# Nanobody mutations against a DUF538 family protein

The target was a DUF538 family protein from Mesangiospermae.

Target sequence: MAEKEGGMVKKGHDEGLKLAVSILQKFELPQGVLPLAGVIEVGFVESTGYMWIVQEKKVEHEFKLISKLVSYDNEITGYIEKKRIKKLKGVKAKELVLWPPVSEITVDEPPTGKIHFKSLAGITKTFPVEAFA

Starting nanobody, numbered sequentially along the chain: EVQLVESGGGLVQPGGSLRLSCTASGMITNLIGMGWYRQAPGNQRELAATIFVNGYTMYADSVKGRFTISRDKNTVYLQMNSLKPEDTAVYYCHLALSGSDYDDEEYWGQGTQVTVSS

Here is the predicted structure of the unmutated complex.
Amino acid sequence: MAEKEGGMVKKGHDEGLKLAVSILQKFELPQGVLPLAGVIEVGFVESTGYMWIVQEKKVEHEFKLISKLVSYDNEITGYIEKKRIKKLKGVKAKELVLWPPVSEITVDEPPTGKIHFKSLAGITKTFPVEAFA
Amino acid sequence: EVQLVESGGGLVQPGGSLRLSCTASGMITNLIGMGWYRQAPGNQRELAATIFVNGYTMYADSVKGRFTISRDKNTVYLQMNSLKPEDTAVYYCHLALSGSDYDDEEYWGQGTQVTVSS
């Protein structure tokens, strides 16, 4: 767990969610990209941008504006920077019957109203940012 | 317009091998991936293996180490080794294409029977 060294940690749903939301806000990412439920722990390493989220169970969430189903594992990790999450793990987006893992989320700079999900399958999908508000 | 032609199913003894193939024809643009799903009587259709356009693969836990998926252009293969009776199912070829925005398309083969029995 070398990635977690020096990280701020909040335990429990209320404090964990609060931290996760504050990180997303700080880095100008839509709060709704990580629709967390039953949070056990959230951590963040300021120096590296490493974030980890532990929740009680896998969550499947439907983003109704775009009719997309996304799964969020009990542990989600990634490296957070301004308008971007890199090396994302624990997130898979349904493409028909397929569930390619999402590796990167990016919001455009300058703003275009678009957010991009890049998968390990080499596919990038673009959506309106408001689907994740 | 997109057509999937499957072959390679059959009857085999436990421990045997089969190789499935599926060729896609028609307008194949913006391929997401191709794969194989299987359905035994009384069960839901489940993933066996998928290969994405960039070569990334996914397998059901029940077939890892025994099945190998590969793709050559518009043809997908499933090499099935060390077959077990629980692998008995209809195997469906699946193809997914990326459409504009959220409007992806998918196609299914008619299915090929694999039977593993003494």
């Amino acid at each position: 767990m070398a990635e977690k060294e020096g990280g701020m940690v909040k335990k429990g749903h209320d404090e964990g969610l609060k931290l996760a939301v504050s990180i997303l806000q700080k880095f100008e990412l839509p709060q709704g990209v990580l629709p967390l439920a039953g949070v056990i722990e959230v951590g963040f390493v300021e120096s590296t941008g490493y974030m980890w989220i532990v929740q009680e169970k896998k969550v499947e969430h439907e983003f109704k504006l775009i009719s997309k189903l996304v799964s969020y594992d009990n542990e989600i990790t990634g490296y957070i920077e301004k308008k971007r999450i890199k090396k994302l793990k624990g997130v898979k987006a349904k493409e028909l019957v397929l569930w390619p893992p999402v590796s990167e989320i990016t919001v455009d700079e300058p703003p275009t109203g678009k957010i991009h999900f890049k998968s390990l399958a080499g596919i990038t999908k673009t959506f309106p940012v408001e689907a994740f508000a | 317009e997109v057509q999937l032609v499957e072959s390679g199913g059959g009857l085999v003894q436990p421990g045997g091998s089969l190789r499935l193939s599926c060729t896609a024809s028609g307008m194949i643009t913006n391929l997401i991936g191709m794969g194989w799903y299987r359905q035994a009587p009384g069960n839901q259709r489940e993933l066996a293996a998928t290969i994405f356009v960039n070569g990334y693969t996914m397998y059901a836990d029940s077939v890892k180490g025994r099945f190998t998926i590969s793709r050559d252009k518009n043809t997908v293969y499933l090499q099935m080794n060390s077959l077990k009776p629980e692998d008995t199912a209809v195997y469906y070829c699946h193809l997914a294409l990326s459409g504009s925005d959220y409007d992806d398309e998918e196609y299914w083969g008619q299915g090929t029977q694999v039977t593993v029995s003494s």

All structures and binding effects described here were computed predictions, not measurements.

## Isoleucine in place of Phe52

Isoleucine in place of the binder's Phe52 was predicted to weaken binding. In CDR2, the phenyl ring had rested against the target's Leu98, Pro100 and Ala121, whereas the variant could not be placed reliably. A shorter, branched side chain may have covered this nonpolar patch poorly.

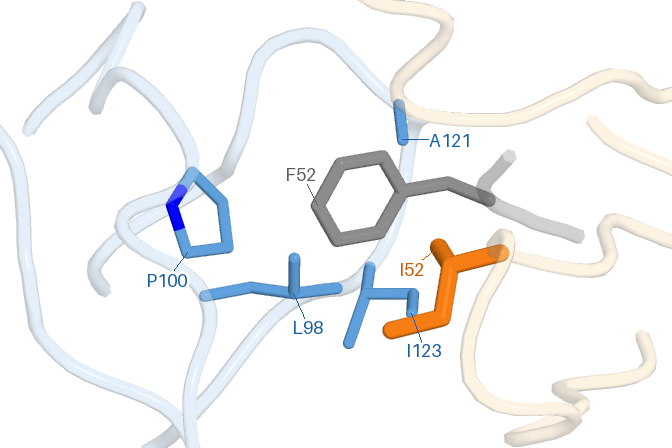
Isoleucine (orange) in place of Phe52 (gray), with the target's Leu98, Pro100, Ala121 and Ile123 in blue. Each close-up shows one of several predicted models, with close polar atoms joined by dashes; some don't hold up in repeat predictions, and the text doesn't count them.

## Leucine in place of Met58

With leucine in place of Met58 in CDR2, the modelled association seemed to deteriorate. Methionine had only grazed the target's Trp99 and Pro101, and the variant's position on the target was uncertain. Such light contact did not explain the loss.

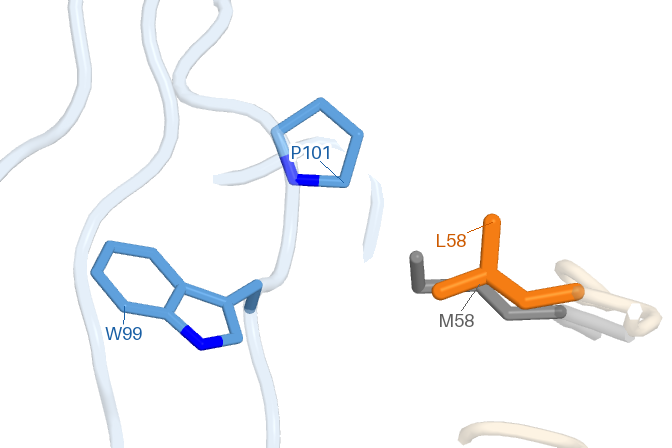
Leucine in place of Met58, with the target's Trp99 and Pro101.

## Tyrosine in place of Phe52

Our model estimated that tyrosine in place of Phe52 diminished binding. No dependable arrangement of the complex emerged. The mutation added only a hydroxyl, which was perhaps unwelcome among the target's nonpolar Leu98, Pro100 and Ala121.

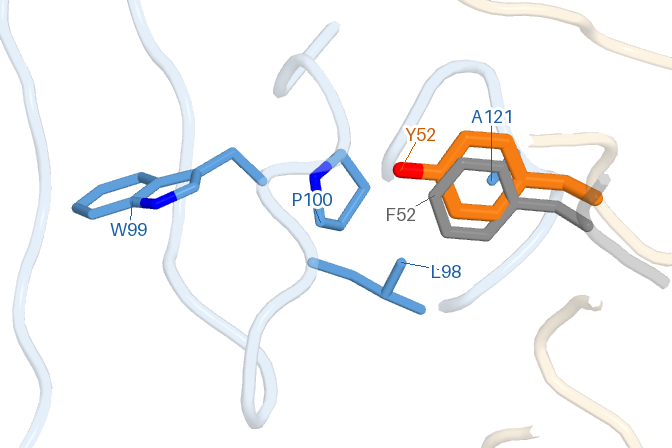
Tyrosine in place of Phe52, with the target's Leu98, Trp99, Pro100 and Ala121.

## Tyrosine in place of Ile32

For tyrosine in place of Ile32, the prediction was better binding. This CDR1 residue had touched only the target's Ile123. Tyrosine kept that contact and also reached the target's Glu95, suggesting that a long ring with a polar tip suited a site with both nonpolar and charged neighbours. The variant became the best design so far.

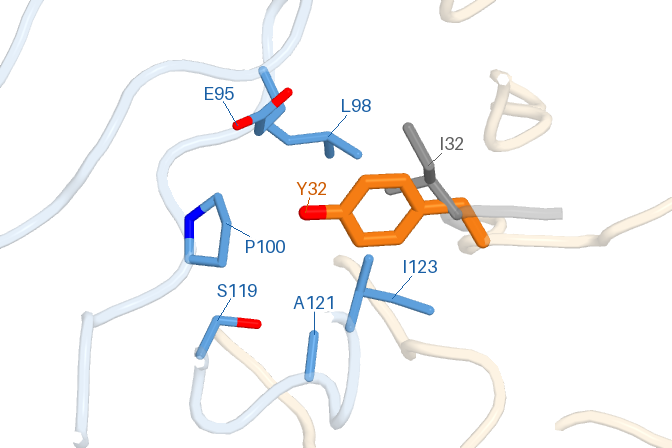
Tyrosine in place of Ile32, with target residues including Glu95, Leu98 and Ile123.

## Isoleucine in place of Ser98 and threonine in place of Ser100

With isoleucine in place of Ser98 and threonine in place of Ser100, both in CDR3, the computed association seemed to improve. Serine 98 had formed a hydrogen bond with the target's Lys125; isoleucine instead lay against the target's Ile123. Neither residue at binder position 100 made a lasting contact. Meanwhile, the target's Leu98 gained the binder's Tyr32 as a partner and lost its Thr50.

Added hydrophobic contact may have helped, but the mutations were not tested separately. Both were carried forward with Tyr32.

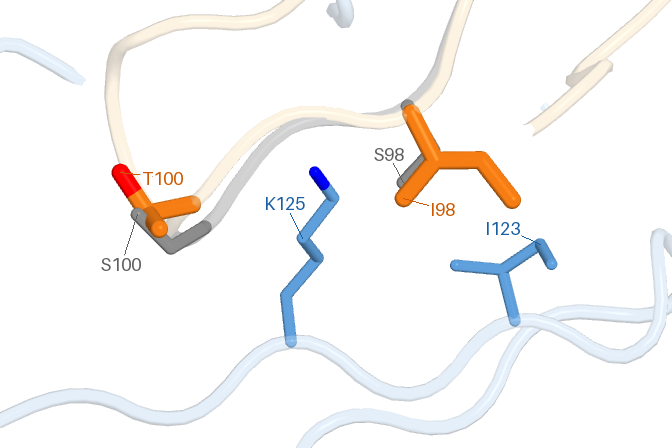
Isoleucine in place of Ser98 and threonine in place of Ser100, with the target's Ile123 and Lys125.

## Tyrosine in place of Gly33

Our model estimated that tyrosine in place of Gly33 greatly diminished binding. The CDR1 glycine had made no persistent contact. Tyrosine formed a hydrogen bond to the backbone of the target's Glu95 and pressed against its Leu98, and the binder's Leu47, Thr50 and Tyr56 gained contacts too.

However, the binder's Tyr32 lost the target's Leu98, and its His94 lost both Val97 and Leu98. The bulky ring probably displaced packing worth more than it supplied.

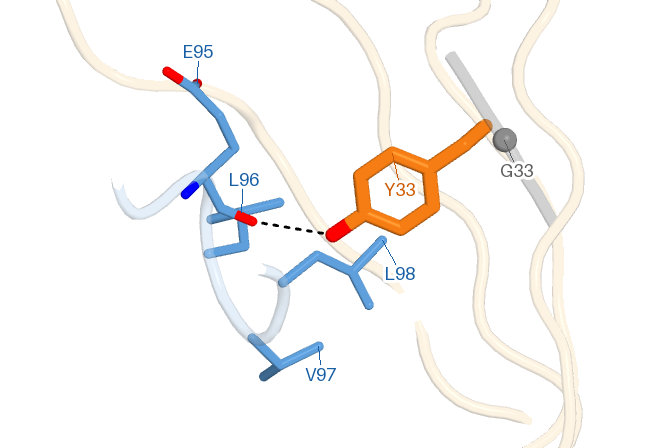
Tyrosine in place of Gly33, with the target's Glu95, Leu96, Val97 and Leu98.

## Tyrosine in place of Phe52, on the updated design

Tyrosine in place of Phe52, now alongside Tyr32, Ile98 and Thr100, was predicted to bind less well than the best design so far. This time the ring was seen to retain phenylalanine's contacts with the target's Leu98, Pro100 and Ala121. The contacts therefore did not account for the loss, although a cost for shielding the hydroxyl from water was plausible.

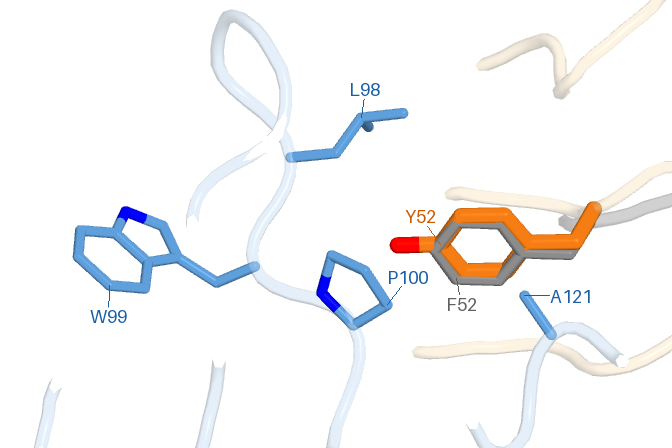
Tyrosine in place of Phe52 on the updated design, with the target's Leu98, Trp99, Pro100 and Ala121.

## Alanine in place of Tyr56

With alanine in place of Tyr56, the predicted association deteriorated sharply. The CDR2 tyrosine had spanned the target's Pro101 and Leu120, but alanine reached only Leu120. The binder's Phe52 also lost the target's Leu98, while its Tyr32 and Thr50 picked up contacts. Aromatic rings pack well against proline, and a methyl group was presumably too small to substitute.

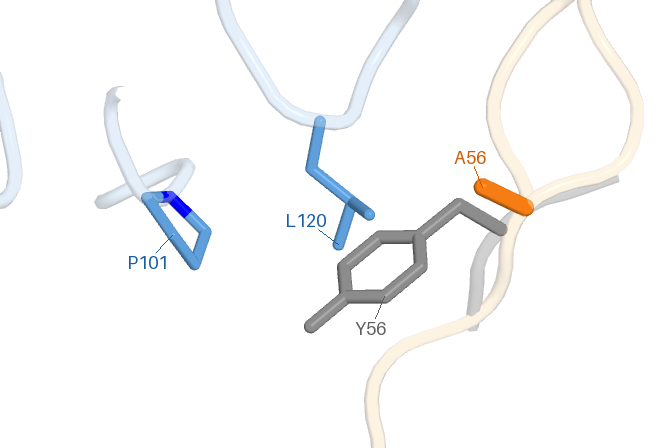
Alanine in place of Tyr56, with the target's Pro101 and Leu120.

## Leucine in place of Ile98 and tyrosine in place of Glu106

Our model estimated that leucine in place of Ile98, together with tyrosine in place of Glu106, strongly diminished binding. The replaced CDR3 residues had lain against the target's Ile123 and Leu96, respectively. The variant gave no trustworthy complex, and the loss could not be assigned to either mutation.

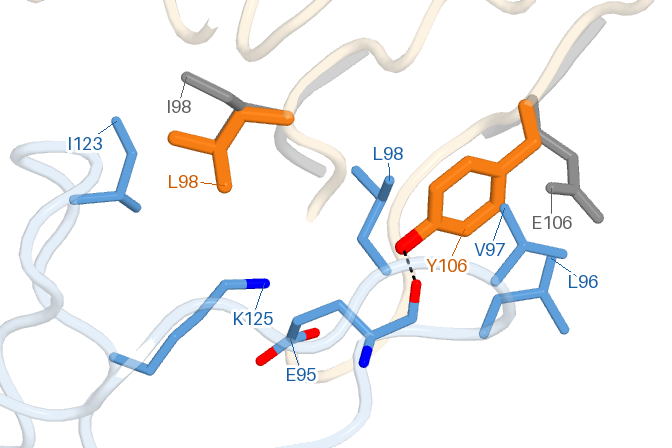
Leucine in place of Ile98 and tyrosine in place of Glu106, with target residues including Leu96, Val97, Ile123 and Lys125.

## Tyrosine in place of Phe52 and histidine in place of Tyr102

For tyrosine in place of Phe52 with histidine in place of Tyr102, the prediction was weaker binding. Position 52 kept its contacts. In CDR3, Tyr102 had nestled against the target's Ile66, Lys68 and Phe127, whereas the smaller, more polar histidine merely brushed Lys125 and Thr126. That lost packing may have mattered, but Tyr52 alone had already been unfavourable, so the effect of histidine remained unresolved.

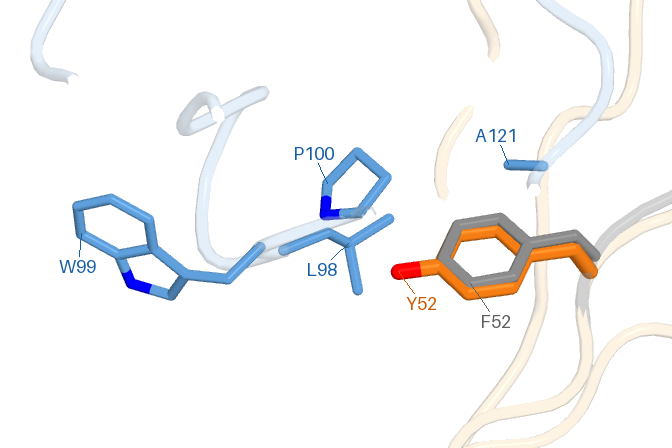
Tyrosine in place of Phe52, with the target's Leu98, Trp99, Pro100 and Ala121.

## Aspartate in place of Asn54

With aspartate in place of Asn54, the modelled association deteriorated markedly. This CDR2 asparagine had touched the target's Ala121 and formed hydrogen bonds to the backbone of Leu120 and Ala121. The variant could not be positioned with confidence. Aspartate lacks the amide's hydrogen bond donor, and its negative charge would probably be repelled by backbone carbonyl oxygens.

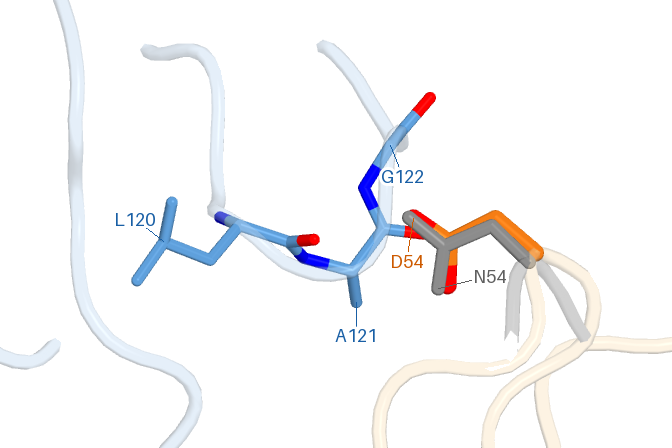
Aspartate in place of Asn54, with the target's Leu120, Ala121 and Gly122.

## Asparagine in place of His94

Our model estimated that asparagine in place of His94 greatly diminished binding. At the base of CDR3, histidine had lain against the target's Val97 and Leu98; asparagine only skimmed Val97. The ring's value apparently lay in its size and flat surface, which a smaller amide could not match.

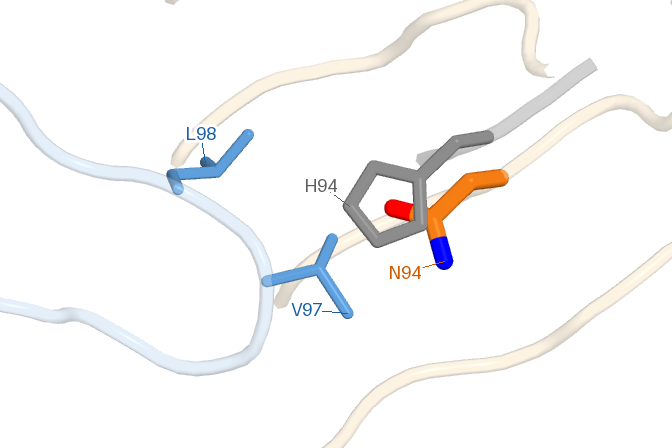
Asparagine in place of His94, with the target's Val97 and Leu98.

## Leucine in place of Tyr32

Leucine in place of the binder's Tyr32 was predicted to make binding much worse. Leucine preserved the contacts with the target's Leu98 and Ile123 but lost Glu95, and the binder's Thr50 regained Leu98. Like the original isoleucine, leucine fell short of the glutamate, supporting the inference that tyrosine's reach and polar tip mattered.

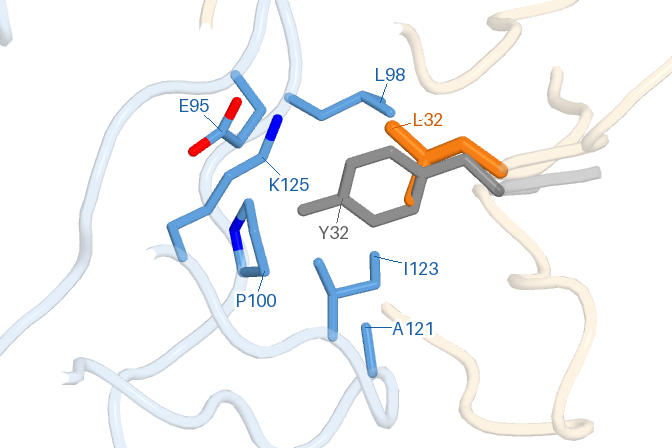
Leucine in place of Tyr32, with target residues including Glu95, Leu98 and Ile123.

## Isoleucine in place of Gly99

With isoleucine in place of Gly99, the computed association seemed to improve. The CDR3 glycine had lightly touched the target's Lys125, and isoleucine made no consistent contact at all. The gains appeared next door: the backbone of the binder's Thr100 formed a hydrogen bond with Lys125, and its Asp101 settled against the target's Lys125 and Thr126.

Replacing flexible glycine with a branched residue may have steadied the loop in a useful shape. This variant became the best design so far.

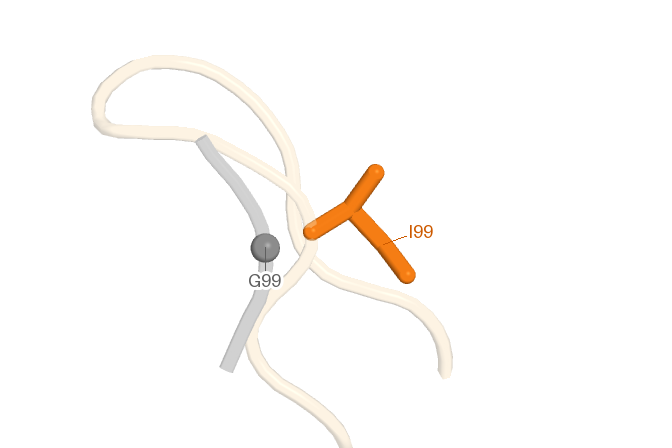
Isoleucine in place of Gly99, with no target residue close enough to be drawn.

## Leucine in place of Phe52

Our model estimated that leucine in place of Phe52 severely diminished binding. As with isoleucine, no reliable complex was obtained. Hydrophobicity alone appeared insufficient for the target's Leu98, Pro100 and Ala121, which seemed to prefer a flat ring without a hydroxyl.

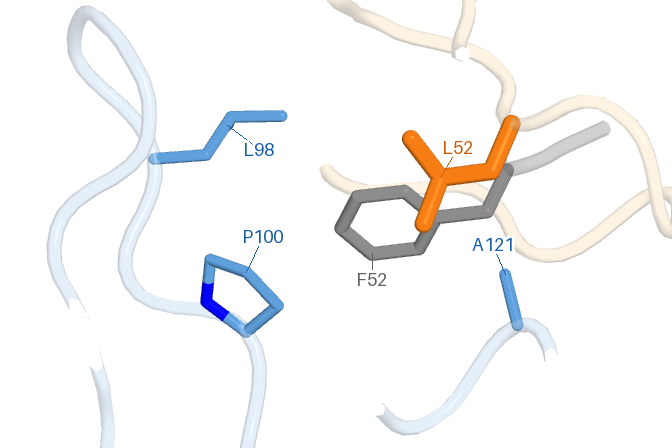
Leucine in place of Phe52, with the target's Leu98, Pro100 and Ala121.

## Serine in place of Glu106

For serine in place of Glu106, the prediction was much weaker binding. Glutamate had packed against the target's Leu96, which serine scarcely reached. Although the binder's Thr50 gained a contact, its Tyr32 lost a hydrogen bond to the target's Glu95, Asp101 lost its packing with Lys125, and Tyr102 lost Ile66. The longer side chain may have both covered Leu96 and supported CDR3.

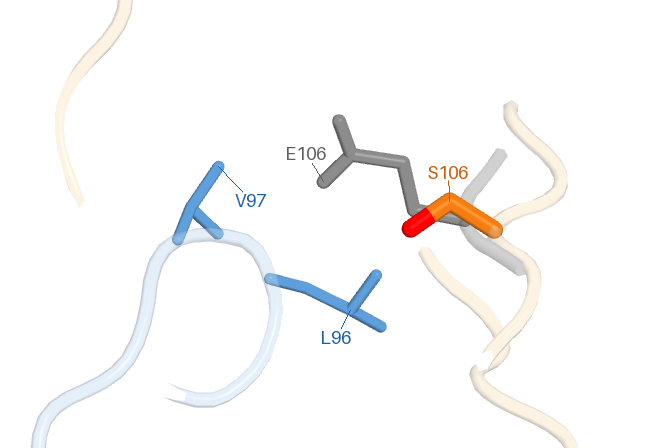
Serine in place of Glu106, with the target's Leu96 and Val97.

## The final design

The best design overall carried Tyr32, Ile98, Ile99 and Thr100. It was predicted to bind far better than the starting nanobody, and its interface was modelled with confidence.

Final sequence: EVQLVESGGGLVQPGGSLRLSCTASGMITNLYGMGWYRQAPGNQRELAATIFVNGYTMYADSVKGRFTISRDKNTVYLQMNSLKPEDTAVYYCHLALIITDYDDEEYWGQGTQVTVSS

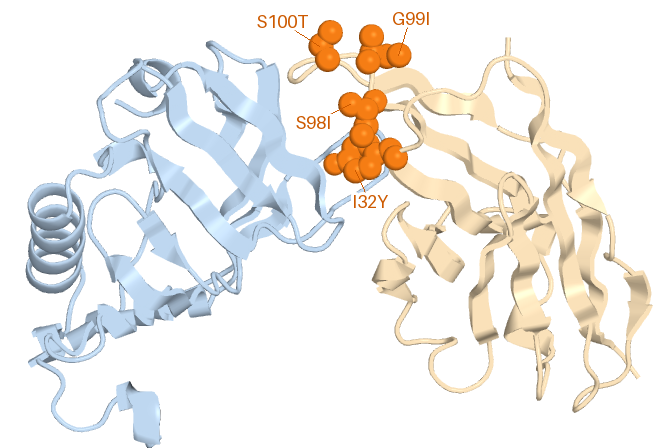
The final complex, with the target in pale blue, the binder in pale orange and the side chains that differ from the start as orange spheres.

## What this target wants from a binder

The predictions favoured rings against the target's largely nonpolar loops. The binder's Phe52 covered Leu98, Pro100 and Ala121, its Tyr56 covered Pro101 and Leu120, and its His94 covered Val97 and Leu98. Its Tyr32 bridged the target's Leu98, Ile123 and Glu95. The models also preferred a neutral amide at binder position 54, glutamate at 106 and methionine at 58. The binder's Tyr37, Trp108 and Asp104, the last in a salt bridge with the target's Lys125, made contacts but were never varied.

Along the target's strand from Ile123 to Phe127, the predictions favoured Ile98 and Thr100 as a pair in CDR3, with Ile99 probably shaping the loop and Tyr102 retained. They argued against bulk at binder position 33, aliphatic side chains at 32 or 52, a hydroxyl at 52, negative charge at 54, and smaller residues at 56, 94 or 106.